A helical minibinder against the Fe-S assembly protein IscX

The surface of IscX that this binder covers is mostly helical, with a patch of leucines and aromatic rings bordered by acidic side chains and short loops. The target comes from Chloroflexota, and its sequence may represent one domain of the protein. The binder is a 94-residue minibinder that lays two helices across this surface. All structures and binding effects described here are computed, and none has been measured.

Target sequence: MALMAVEERLNWDDTFGIVQCLKRSHPSVNFESLSLGTLCEWILALAEFDDDPSIVNDDILLQIFNTWYEEVNP

Starting binder: DDAIDKARRLVRLIRVLINMLKELNARKGDLKSEEEVRRTREAKELAIRFIREHKTRLQEALDEIEDEDDDEEREELKEQFEEAKKEAEELESQ

Folding the sequences together gives this model.
Amino acid sequence: MALMAVEERLNWDDTFGIVQCLKRSHPSVNFESLSLGTLCEWILALAEFDDDPSIVNDDILLQIFNTWYEEVNP
Amino acid sequence: DDAIDKARRLVRLIRVLINMLKELNARKGDLKSEEEVRRTREAKELAIRFIREHKTRLQEALDEIEDEDDDEEREELKEQFEEAKKEAEELESQ
């Protein structure tokens, strides 16, 4: 197992950075089955993510969801 | 066939967004602050905008299918689109 050196620290404000990490960790995502709750779990599991989980809200998650979809389906 | 695949994905995405809008509408629960109420409204408005944008993309994809001969699948996707439009309009009025 490679040592995890977290070179970037992502916060909830970093929509684009979070999406890039999600594209790498979940390259076969099925958007039709993805809930906001599952999306939140995936973001919190990112090694690069380092922000207060209690800040999250549905507006933040929905923005990340749609940005991710548009990046994969331009 | 690319247009059909795109239309299928868009119908599914719109359904996901509609389900998210339903969840936001159901969250009357412990919204204990004006901030939480405001954020929920903003998320609902954003979901509605995304649904409208993808409805436009779906209509374009469906128009491409009409130039091809897969009538059964095209009709199924059109029915699903009309269902989604009705459901979204209903939720927007809440």

Each mutant carries one edit to the binder and is compared with the parent, meaning the best design so far.

The first mutant is p.Met20Phe, in helix 1, where the methionine rests against target Leu36 and Phe65. Predicted affinity is essentially unchanged, so the parent stays. The ring keeps those neighbours and adds target Leu62, while binder Arg9 meets target Asn73. In this setting, either hydrophobic side chain seems to serve.

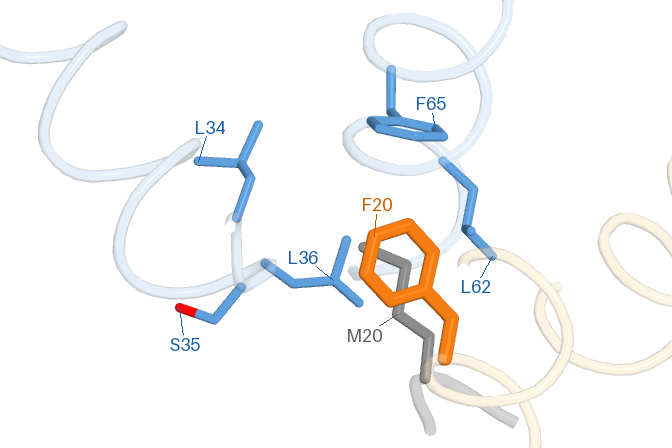
The edit p.Met20Phe beside target Leu36, Leu62 and Phe65, with the old side chain in gray, the new one in orange and target residues in blue. Throughout, dashed lines are the polar contacts of just the one model drawn; the discussion ignores those that don't recur across predictions.

Nearer the start of helix 1, p.Arg12Val replaces an arginine that lies along target Glu32 and forms a salt bridge with it. The mutant is predicted to bind about as well as the parent and is set aside. Valine still touches Glu32 and picks up target Tyr69, so nonpolar contact may compensate for the lost charge pair.

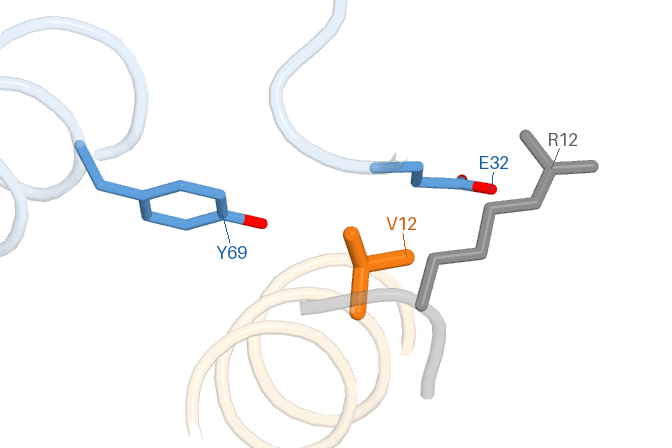
The edit p.Arg12Val with target Glu32 and Tyr69.

In helix 2, p.Glu53Met removes a negative charge that sits close to target Glu70. The modelled interaction holds steady, and the parent is retained. Methionine settles against Glu70, while binder Arg39 loses touch with target Asn57. Perhaps the repulsion costs little to begin with, since water can screen exposed charges.

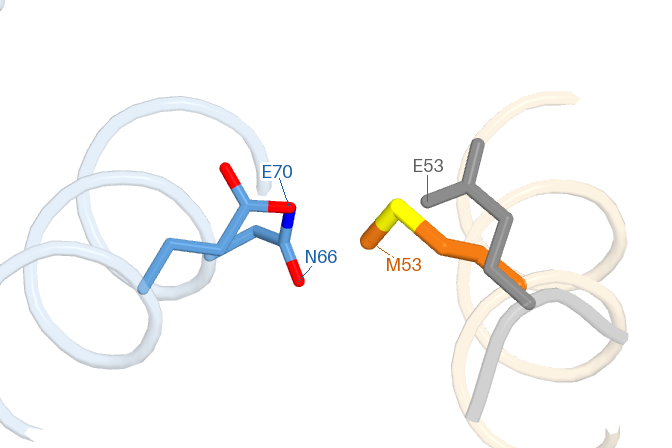
The edit p.Glu53Met with target Asn66 and Glu70.

The edit p.Ala43Leu enlarges a helix 2 residue that sits against target Asp58 and Asp59. Predicted affinity falls, and the edit is dropped. The complex cannot be modelled with confidence, so there are no new contacts to interpret. A bulky, greasy side chain is plausibly a poor fit so close to the aspartates.

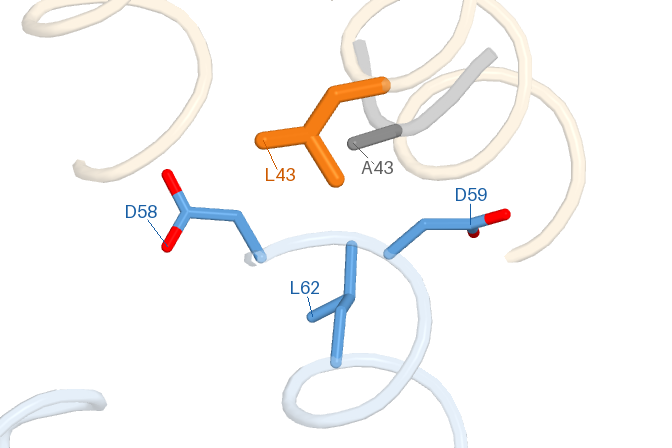
The edit p.Ala43Leu with target Asp58, Asp59 and Leu62.

Back in helix 1, p.Leu13Ala trims a leucine that contacts target Phe65 and Tyr69. This mutant is expected to be a stronger binder and becomes the parent. Alanine gives up Phe65 but stays against Tyr69, with which its backbone now forms a hydrogen bond. Other contacts appear along the helix: binder Arg9 with target Asn73, binder Val16 with target Phe31, and a hydrogen bond from binder Glu23 to the backbone of target Leu36. The smaller side chain probably lets the whole helix seat more closely.

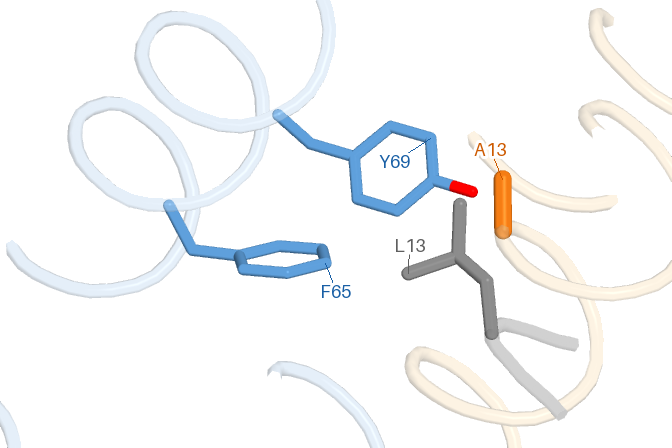
The edit p.Leu13Ala with target Phe65 and Tyr69.

Next, p.Phe50Gln puts a polar side chain in place of a helix 2 ring that covers target Leu62, Gln63 and Asn66. The predicted effect is negative, so phenylalanine stays. Glutamine only grazes target Asn66 and Glu70. The interface also shifts: binder Thr40 gains a hydrogen bond to target Asp58, but binder Leu17 leaves Phe65 and binder Arg9 leaves Tyr69 and Asn73. The ring likely supplies a broad nonpolar face that glutamine cannot match.

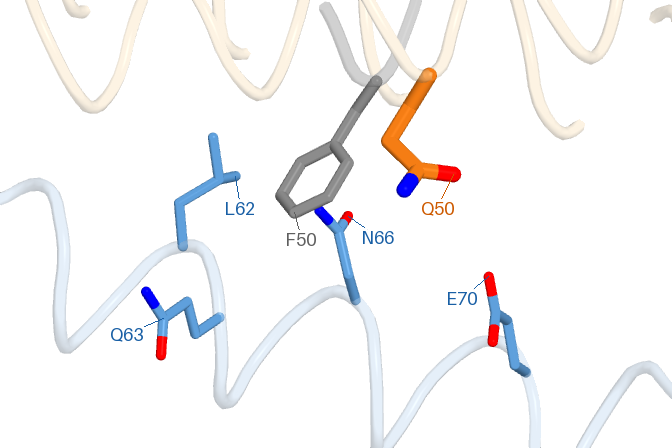
The edit p.Phe50Gln with target Leu62, Gln63, Asn66 and Glu70.

With p.Ala13Thr, the edit is at the alanine that touches target Tyr69 and hydrogen-bonds to it through the backbone. Predicted affinity falls sharply, and alanine is kept. No reliable binding arrangement emerges. Size alone is an unlikely explanation, because the larger leucine was tolerated here in the starting design. Threonine is polar, branches right beside the backbone and is less comfortable in a helix, any of which could upset a close fit.

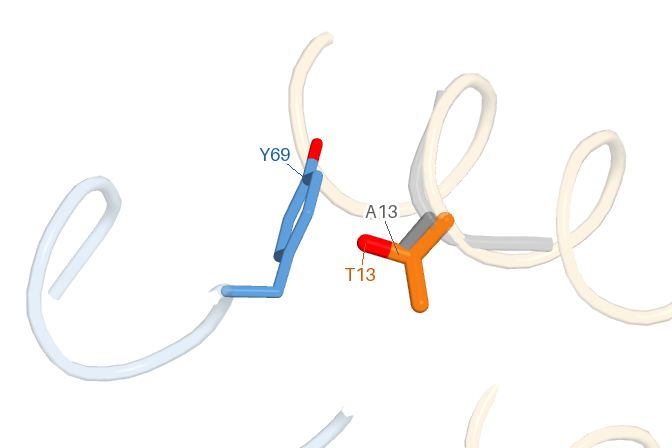
The p.Ala13Thr mutant laid onto the parent's pose, with target Tyr69.

The edit p.Ala43Ser adds a hydroxyl to an alanine that, in the current parent, touches target Asp58 and makes a backbone hydrogen bond to Asp59. The modelled interaction gets stronger, and this mutant takes over as parent. Serine preserves those contacts and adds hydrogen bonds to both the side chain and the backbone of Asp59. Taken with the leucine result, this suggests a tight, polar site suited to a small hydrogen-bond donor.

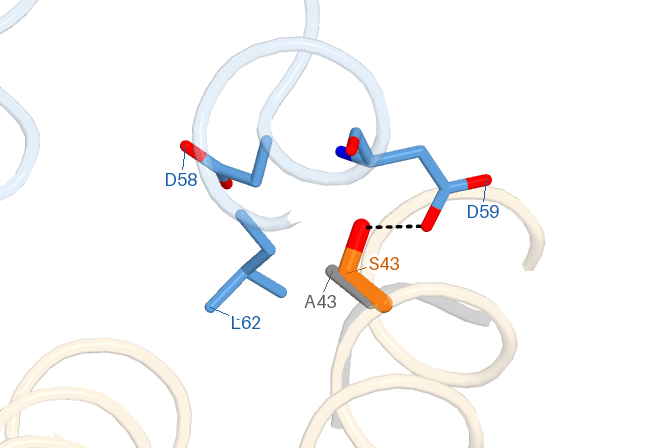
The edit p.Ala43Ser with target Asp58, Asp59 and Leu62.

Toward the end of helix 1, p.Arg27Glu reverses the charge of a residue that forms a salt bridge with target Asp58. The mutant is predicted to bind far worse and is discarded. Glutamate places a negative charge next to Asp58, and binder Glu23 and Leu24 lose their packing against target Leu36. Turning attraction into repulsion probably pushes this end of the helix away.

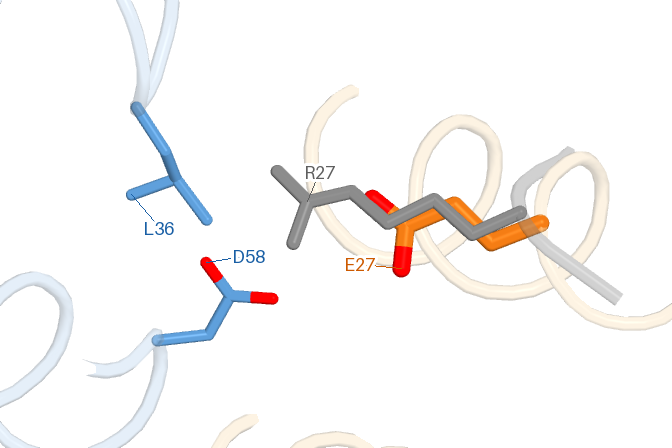
The edit p.Arg27Glu with target Leu36 and Asp58.

Now p.Met20Phe is made in the parent carrying Ala13 and Ser43, where the methionine contacts target Leu36, Leu62 and Phe65. Predicted affinity rises, and the edit is carried forward. The ring holds those contacts and extends to target Leu34 and Ser35 in the adjoining loop. The same edit was neutral earlier, so the intervening changes may have positioned the helix to make use of a larger side chain. An edit's value can depend on the rest of the sequence.

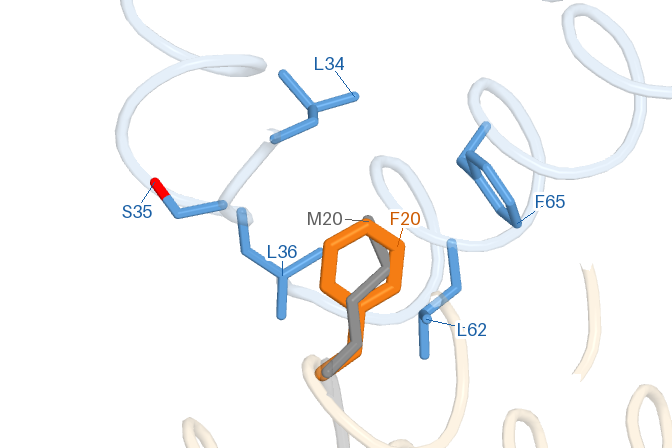
The edit p.Met20Phe with target Leu34, Ser35, Leu36, Leu62 and Phe65.

One helical turn away, p.Leu17Phe alters a leucine that leans on target Phe65. This mutant is expected to be a much weaker binder, so the parent stands. The ring reaches target Asn66 as well as Phe65, but binder His54 loses its hydrogen bond to Asn66, binder Ala47 leaves Leu62 and binder Leu24 leaves Leu36. With losses on both helices, the likely cause is a ring too bulky for the space.

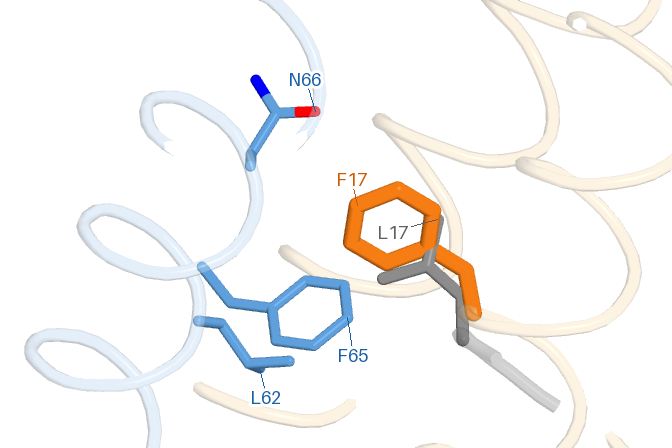
The edit p.Leu17Phe with target Leu62, Phe65 and Asn66.

The edit p.Leu17Ala shortens that same leucine beside target Phe65. The predicted effect is strongly negative, and leucine remains. The mutant's placement on the target is too uncertain to read contacts from. Alanine may leave a cavity where phenylalanine crowds its neighbours, which points to a site that needs an intermediate size.

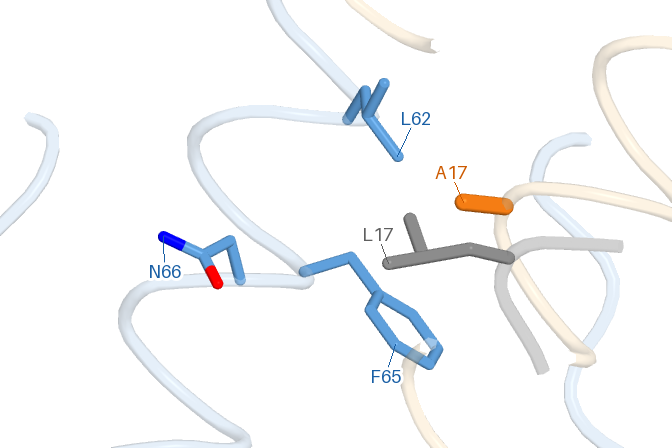
The edit p.Leu17Ala with target Leu62, Phe65 and Asn66.

In helix 2, p.Arg39Glu reverses the charge of a residue that has no consistent target contact in this parent. Predicted affinity hardly moves, and the edit is not kept. Glutamate makes no lasting contact either. Charge reversal presumably matters less here than at binder position 27 because no partner is held close by.

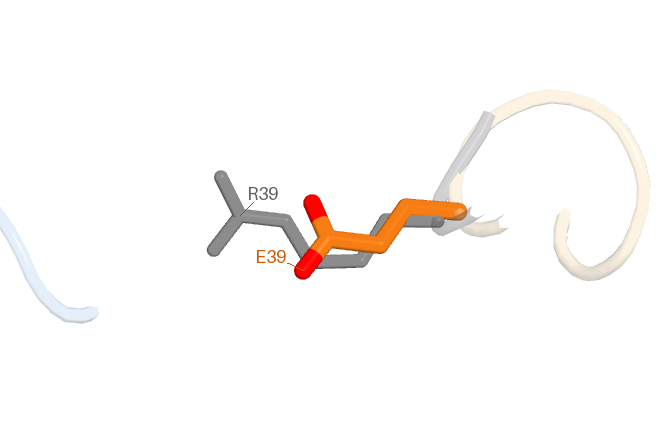
The edit p.Arg39Glu, with no target residue near enough to be drawn.

Early in helix 1, p.Arg9Asn replaces an arginine that touches target Asn73, hydrogen-bonds to the backbone of Pro74 and uses its own backbone to bond with Tyr69. The mutant is predicted to bind better and becomes the new parent. Asparagine keeps the Tyr69 and Asn73 contacts and loses the bond to Pro74. The contacts do not explain the gain.

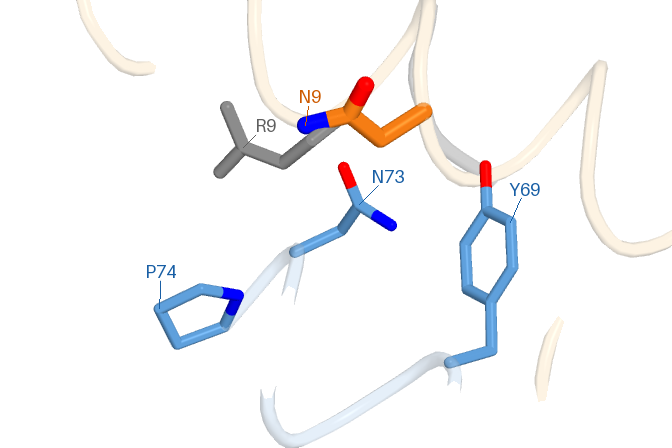
The edit p.Arg9Asn with target Tyr69, Asn73 and Pro74.

The edit p.Val16Ile slightly lengthens a helix 1 side chain nestled among target Phe31, Glu32 and Phe65. The modelled interaction is about as strong as before, so valine stays. Isoleucine additionally reaches target Tyr69, while binder Phe20 slips off target Leu34. The gain and the loss may simply cancel.

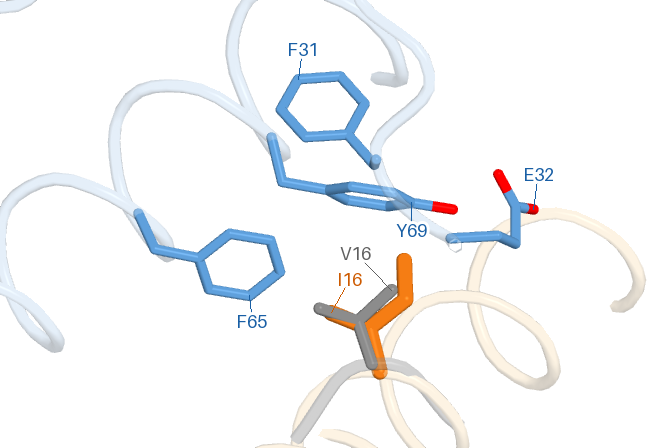
The edit p.Val16Ile with target Phe31, Glu32, Phe65 and Tyr69.

Then p.Leu17Phe is made in the parent carrying Asn9, with the leucine still resting on target Phe65. Predicted affinity falls steeply, and the parent is unchanged. The ring touches target Leu62, Phe65 and Asn66, but binder Phe20 loses Leu34, binder Leu24 loses Leu36 and binder Phe50 loses Gln63. Once again, extra contact at one position appears to come at the expense of the fit around it.

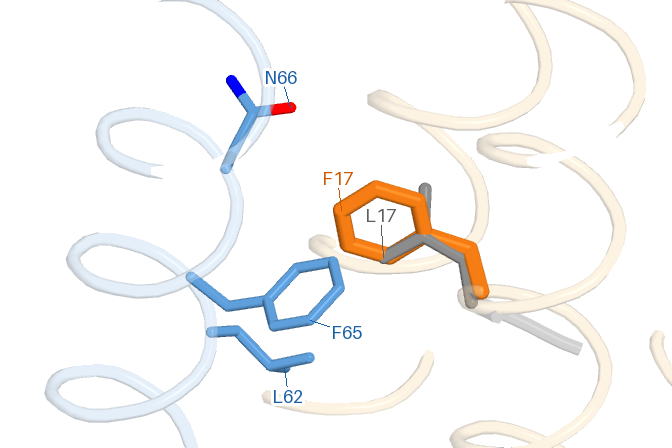
The edit p.Leu17Phe in the Asn9 parent, with target Leu62, Phe65 and Asn66.

The best design overall combines p.Arg9Asn, p.Leu13Ala, p.Met20Phe and p.Ala43Ser. It is predicted to bind far better than the starting design, and its interface is modelled with confidence.

Final binder: DDAIDKARNLVRAIRVLINFLKELNARKGDLKSEEEVRRTRESKELAIRFIREHKTRLQEALDEIEDEDDDEEREELKEQFEEAKKEAEELESQ

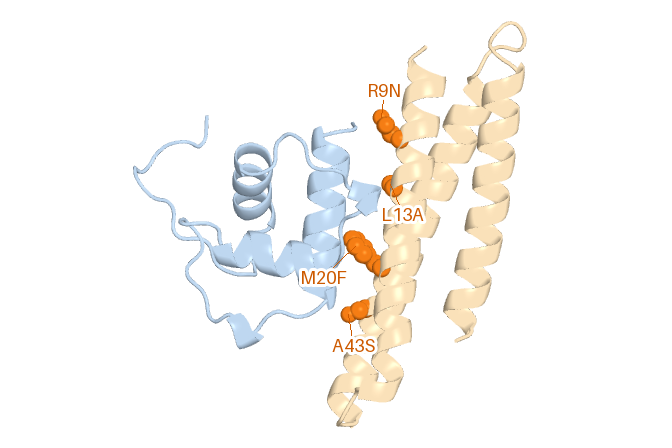
The whole final complex, with the target in pale blue, the binder in pale orange and side chains that differ from the start as orange spheres.

For this target, the predictions favor a closely fitted hydrophobic centre over target Phe31, Leu36, Leu62 and Phe65. On the binder, that means valine or isoleucine at 16, leucine at 17 and phenylalanine at 50, with phenylalanine at 20 once Ala13 and Ser43 are present. Alanine is favored at binder position 13, against target Tyr69, and asparagine edges out arginine at 9 for reasons that remain unclear.

At the acidic rim, the predictions favor binder Arg27 paired with target Asp58 and a small donor, Ser43, at target Asp59. The final model also has binder Arg12 and Arg15 paired with target Glu32, Arg57 with Glu70, and His54 hydrogen-bonded to Asn66, although only Arg12 among these was varied. Binder positions 12, 39 and 53 tolerate the replacements tried. The changes to avoid, according to the predictions, are threonine at 13, alanine or phenylalanine at 17, a negative charge at 27, a bulky hydrophobe at 43 and glutamine in place of the ring at 50.